# Side-chain changes in a nanobody against a Bacillota ABC transporter family protein

The target was an ABC transporter family protein from Bacillota: MRLLETEKLTKTFGGLTAVSQVDMHVDSGEILGLIGPNGAGKTTFFNLISGLYQPTAGEIIFQNQRVHGFKGYQMAEAGIARTFQNIRLLSSLSVLENVLLGSYTRGKAGLWGAILKGKRVRDEEKRVRQESMEQLELVGLQDYAHQPAGVLSYGQQRKLEIARALAIYPALLLLDEPTAGMNAEEVEEIMSLVRYLKSHNKTIVLIEHNMHLVMNLCERLIVFDHGEKVASGSPQEIQTNPLVIEAYLGKEGDDE

The starting nanobody (VHH), numbered sequentially along its chain, was: QLQLQESGPGLVKPSETLSLTCTVSGGSVSNGSYLWSWIRQPPGKGLEWIGHILADMLTFYNPSLENRVTISVDTSKNQFSLKLSSVTAADTAVYYCARLRVDYGTTDDYDYRGQGTLVTVSS

The predicted pose of the binder on its target:
């Protein structure tokens, strides 16, 4: 049913309102697209949901729990993981080590800090490394596991970022422009991966500008403009919505 | 304000163990949002990472040094340490301890670094 819900979610920076009274929901198992002109508030909304920013007002409800004060690690513990618009990998660490860090830094760091030295710690390390290898297999990078992450192509680094976000076994995965800079073949690979994750009981919200991807992958869209939700519906409904057309016509000069 | 200070012998004989300690003030070595790192700069060369430690749980070592490196944490003194065994003249470098943010910040960018200590490997 509803996995995530916001009620009048608002974020201001000084006198600038970047997200204004947004009401929205995400249902379990859906692929939801978040679209709109550059500067419309999409990334700020992801930062609020992931706990990088604290809301100025409004509520965030996740799995029937109020979470609109949680910091990033608390959101990760609750089951929300995200990627970023810019790749954030440690390029000198191995591919496997980048995934393993996701388990420790995004969700379990506080719990792991209390773990005693000895056999229990070593058994836990072995388990997390095995789980990390499973996430690499999921994205098709298992053969690169022991190579430095920096040797990966851009498209492979994007897949690795997704694998790292999956390391905490999230209920909700936030993808921030996952196909940016990719060719058509690489876009299709990401779309196939997203469909695969959905078939394995993941709920996905993505920010995208690629309308072919959006129209073919997403089941429902939410359109942002000037920090507000201006429309919601199926890709077909959004395609002909006058308010959406008007928002994109006014996008000139609203570059990020 | 976070400060990192390297300490240890400046001269080490070939085949012996190089041992350095980094004292952390204004922060905690047990903070799971950070990797605590050793890096070095040999004369006339670029920086080379040696290894990282996440609290006292996980270590990551440069594969080229992996068989000779141990990094550890002493939480009671808020310190982390480097041991590099079987040193040769090639290990002569300025050694730095550093901090790396990993939870939501920039990657491969150390946000704090000590002033460095020269370690010379010589008879």

All structures here were modeled, and the effects on binding are estimates that have not been tested experimentally.

## 1. L54→N

As long as L54→N was included, the binder was predicted to fall far short of the running best, then the starting design. The binder's L54, in CDR2, had only grazed target Y104, yet with asparagine the nanobody could not be placed reliably. So light a contact hardly explains the loss, though a polar amide may be costly where leucine sat.

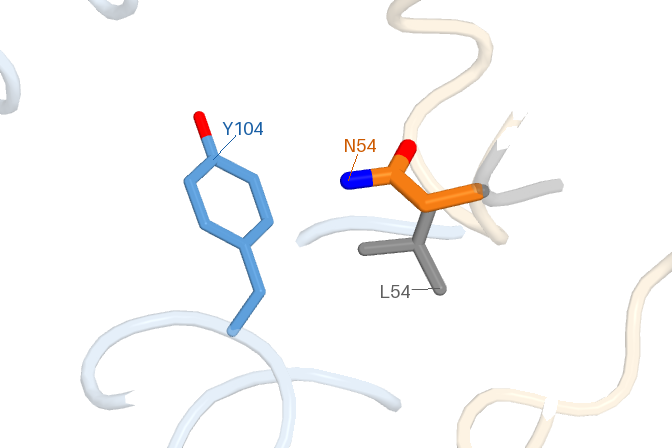
L54→N beside target Y104, with the mutant laid onto the earlier pose, the old side chain gray, the new one orange and target residues blue. Here and below, any dashes link polar atoms that lie close in one sampled model; the text counts only contacts that most of the models share.

## 2. F60→Y

With F60→Y, computed binding came out much weaker than for the running best. In CDR2, the binder's F60 had rested against target L93, E97 and L101, whereas the mutant had no trustworthy pose. Tyrosine adds only a hydroxyl, so this largely nonpolar patch may have offered it neither room nor a hydrogen-bond partner.

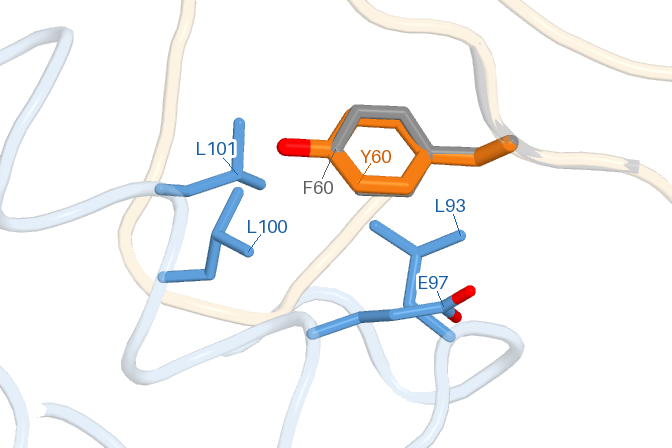
F60→Y laid onto the earlier pose, with target L93, E97, L100 and L101.

## 3. T107→V

The binder carrying T107→V was predicted to underperform the running best. Its CDR3 threonine had brushed target L89 and L90, and the valine version docked uncertainly. The two side chains are almost the same shape, which suggests that trading a hydroxyl for a methyl disturbed the loop or its solvation.

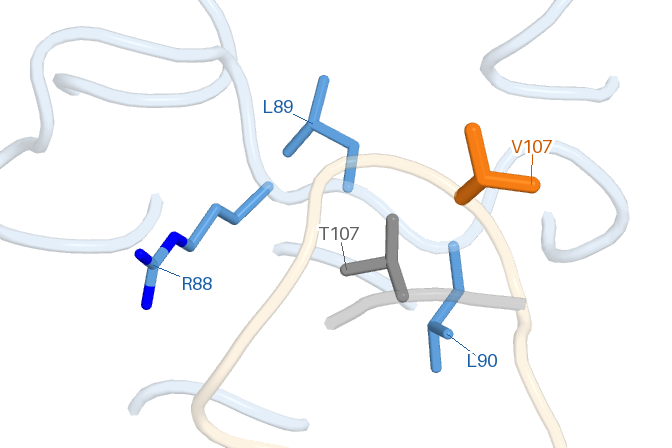
T107→V laid onto the earlier pose, near target R88, L89 and L90.

## 4. D56→E

The short version for D56→E: worse predicted binding. The binder's D56, in CDR2, had lain just within reach of target K117, and no dependable pose emerged with glutamate. Since the charge was unchanged, the extra methylene presumably suited the local geometry less well.

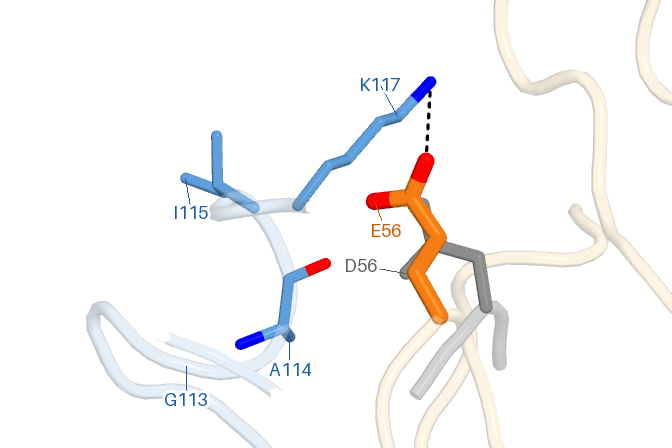
D56→E with target G113, A114, I115 and K117.

## 5. M57→V/G105→A

In the M57→V/G105→A mutant, predicted recognition of the target was essentially unchanged. In CDR2, the binder's M57 had lain against target W112 and G113; valine kept W112 and exchanged G113 for target Y104. In CDR3, alanine skimmed target R88 just as glycine had. The exchange looked roughly even, and neither change was carried forward.

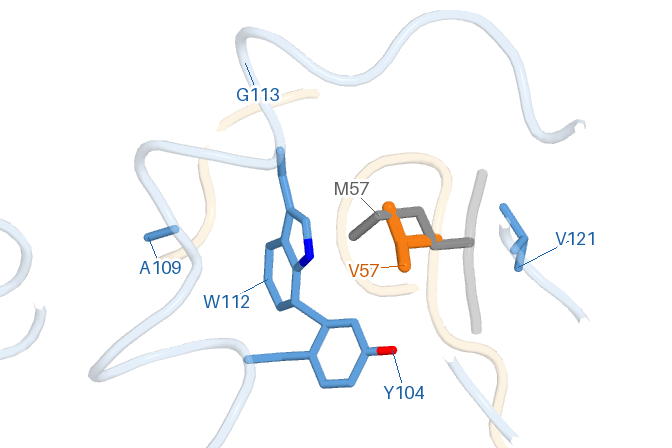
M57→V among target Y104, A109, W112, G113 and V121.

## 6. L100→I

With L100→I included, the binder was expected to outbind the running best, and the change was kept. At this CDR3 position, isoleucine touched target L90 more lightly than leucine had, and binder D108 also lost its packing there. Meanwhile binder D56 gained a salt bridge to target K117. The benefit may therefore have been indirect, with the β-branched side chain altering how the nanobody sat.

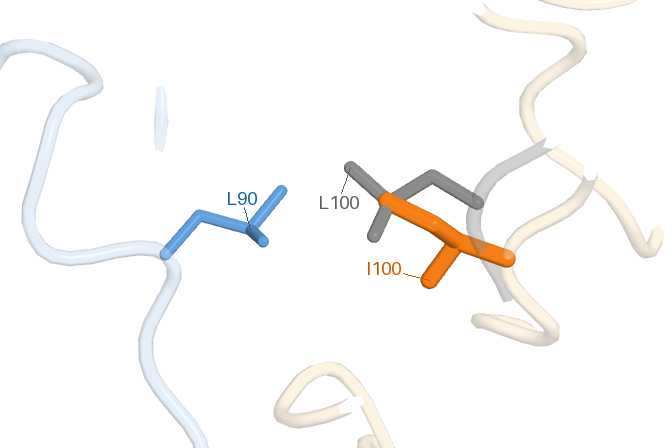
L100→I next to target L90.

## 7. F60→W

With F60→W, modeled binding came out far weaker than for the running best. Phenylalanine's contacts with target L93, E97 and L101 gave way to an ill-defined complex. Together with the tyrosine result, this suggested that the site could not accommodate anything bulkier than a phenyl ring.

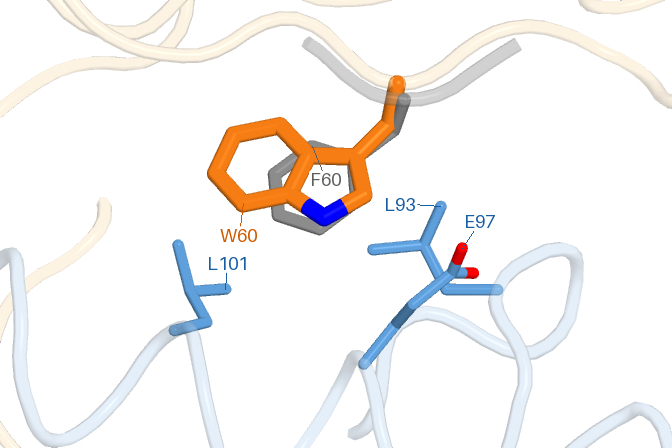
F60→W with target L93, E97 and L101.

## 8. T106→D

Carrying T106→D, the binder was predicted to underperform the running best by a wide margin. Its CDR3 threonine had made only glancing contact with target R88, too little to explain so large a loss. Aspartate left no convincing pose despite the nearby arginine, perhaps because a strongly hydrated carboxylate altered the loop's shape or kept it from approaching the target.

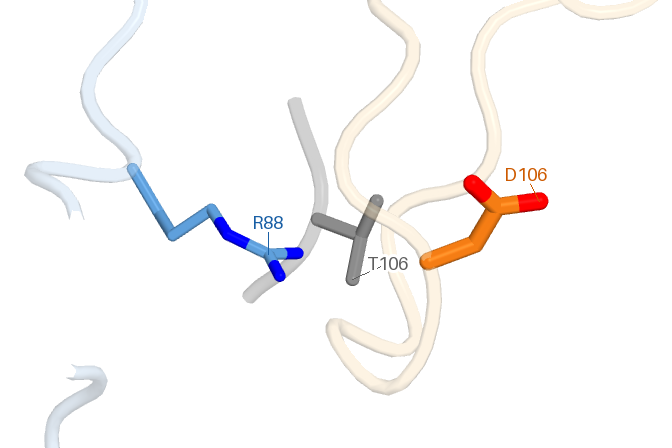
T106→D laid onto the earlier pose, beside target R88.

## 9. G32→R

In short, G32→R was predicted to improve binding, and it joined L100→I in the running best. The CDR1 glycine had scarcely reached target T105. Arginine hydrogen-bonded to the backbone of target Y104 and G107 and leaned on target L111. Its guanidinium group suits exposed carbonyls and its aliphatic stem suits leucine, which apparently outweighed losing the salt bridge between binder D56 and target K117.

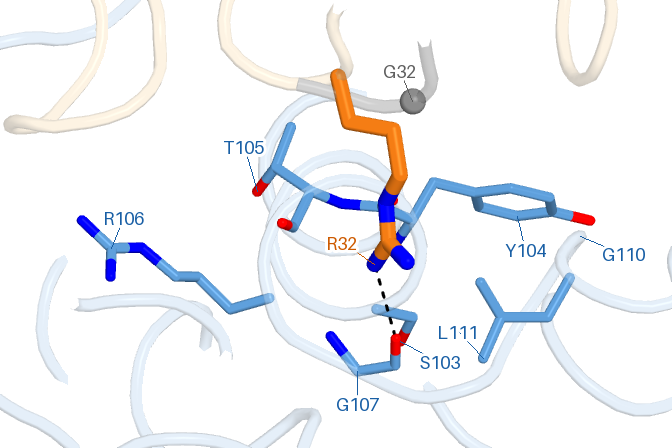
G32→R with target S103 through G107, G110 and L111.

## 10. F60→I/T107→G

In the F60→I/T107→G mutant, predicted recognition of the target was better, and both changes were carried forward. Isoleucine held on to target L93 and E97 but gave up L101, while glycine stayed lightly against target L89 and L90 and no longer reached R88.

The surrounding CDR3 contacts rearranged. Binder T106 lost its backbone bonds to target R88 and L89 and its packing on L90. In exchange, binder V102 settled against target L90, binder D108 against target S91, and binder Y104 made a backbone hydrogen bond to target R88. Glycine's flexibility may have allowed this, but the credit cannot be divided between the two changes.

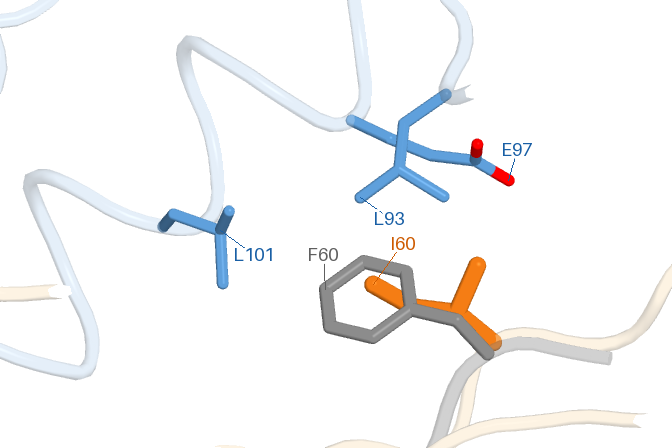
F60→I with target L93, E97 and L101.

## 11. I60→V

As long as it carried I60→V, the binder was expected to trail the running best. Valine still met target L93 and E97, but binder V102 lost target L90 and binder Y104 lost its backbone bond to target R88. Removing one carbon in CDR2 may have shifted the nanobody enough to loosen CDR3.

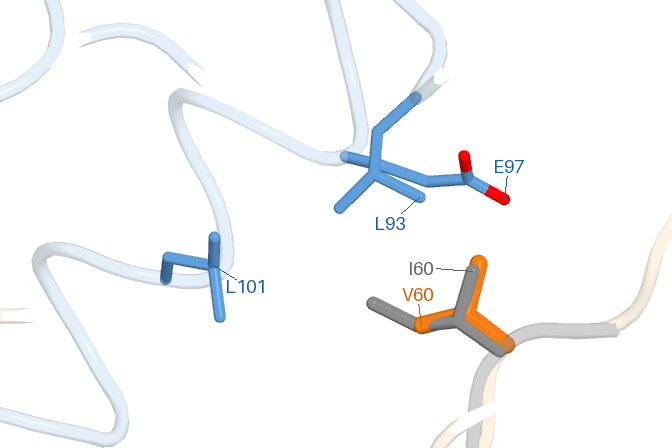
I60→V with target L93, E97 and L101.

## 12. M57→G

With M57→G, predicted binding came out far below that of the running best. By now the binder's methionine lay across target Y104, G110 and L111, and without it the binding mode became uncertain. Glycine offers no side chain for that nonpolar surface and may also have made CDR2 too mobile.

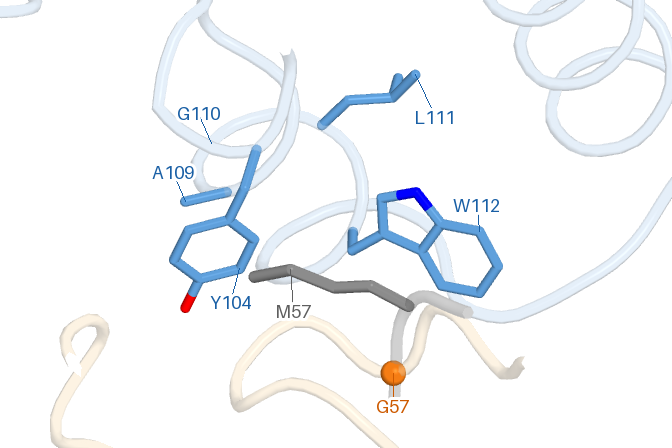
M57→G among target Y104, A109, G110, L111 and W112.

## 13. R32→V/M57→V

The binder carrying R32→V/M57→V underperformed the running best in computed binding. Its V32 met only target A109, replacing arginine's backbone hydrogen bonds and contact with target L111. Its V57 kept target Y104 but swapped G110 and L111 for L116. Elsewhere, binder L35 picked up target L101 and binder V102 left target L90. Valine at 57 had been tolerated in an earlier pair, so losing arginine seemed the likelier cause, though it was not isolated.

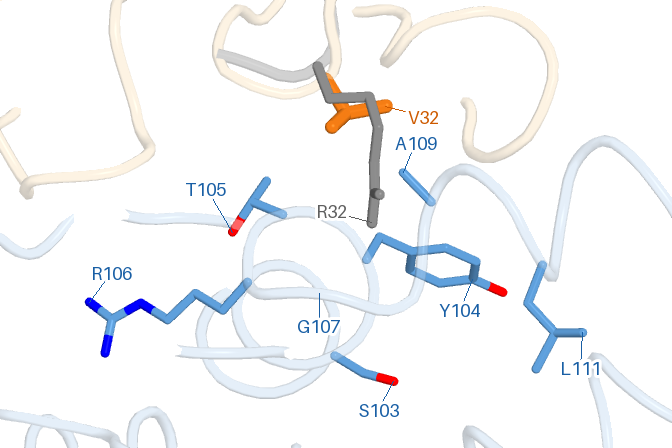
R32→V with target S103 through G107, A109 and L111.

## 14. Y104→E/D108→I

The short version for Y104→E/D108→I: binding was predicted to weaken. In CDR3, the binder's Y104 had nestled against target L52 and F84, with a backbone bond to target R88; glutamate instead formed a salt bridge with target R106. Binder D108 had contacted target L90 and hydrogen-bonded to both the backbone and side chain of target S91, whereas isoleucine found no lasting partner. The new ion pair apparently could not repay the combined losses.

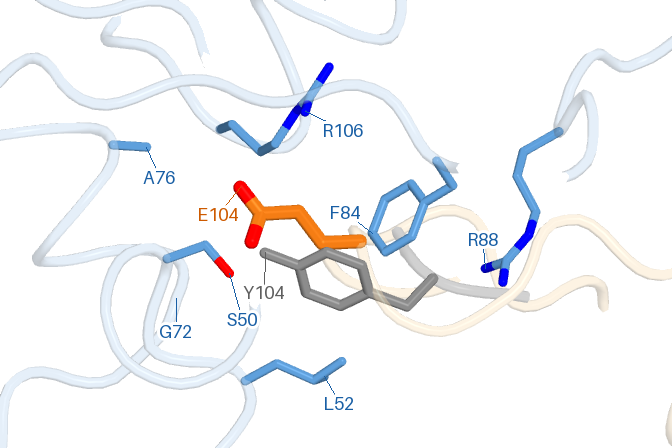
Y104→E with target residues including L52, F84, R88 and R106.

## The design and its interface

The best design combined G32→R/F60→I/L100→I/T107→G and was predicted to bind far better than the start, with a confidently modeled interface.

Its sequence was: QLQLQESGPGLVKPSETLSLTCTVSGGSVSNRSYLWSWIRQPPGKGLEWIGHILADMLTIYNPSLENRVTISVDTSKNQFSLKLSSVTAADTAVYYCARIRVDYGTGDDYDYRGQGTLVTVSS

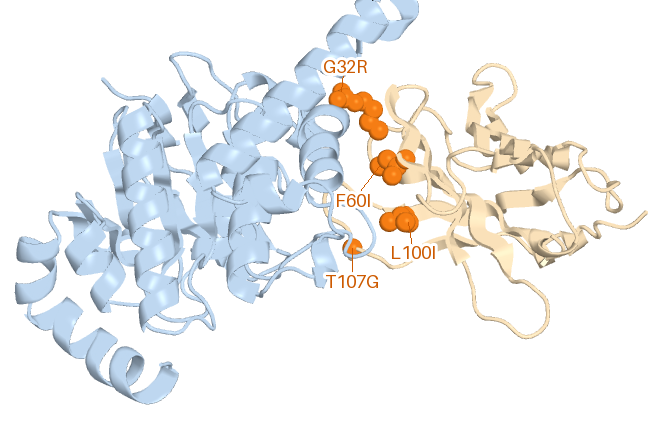
The final complex, with the target pale blue, the binder pale orange and side chains that differ from the start as orange spheres.

The predictions favored nonpolar packing supported by hydrogen bonds to the target's backbone. In CDR1, that meant arginine at 32, reaching the main chain of target Y104 and G107. In CDR2, it meant hydrophobic L54, M57 and L58 around target Y104, and a medium-sized hydrophobe at 60 against target L93 and E97, where isoleucine beat valine. In CDR3, the favored design placed I100 and V102 on target L90, an aromatic ring at 104 on target L52 and F84, and a hydrogen-bonding aspartate at 108 on target S91. Glycine at binder position 107 was assessed only alongside I60.

Among binder changes, the predictions argued most strongly against larger aromatics at 60, asparagine at 54, glycine at 57 and aspartate at 106. They also disfavored glutamate at 56, valine at 107, and the paired replacements at 32 and 57 or 104 and 108. Even positions that scarcely met the target were not necessarily free to vary.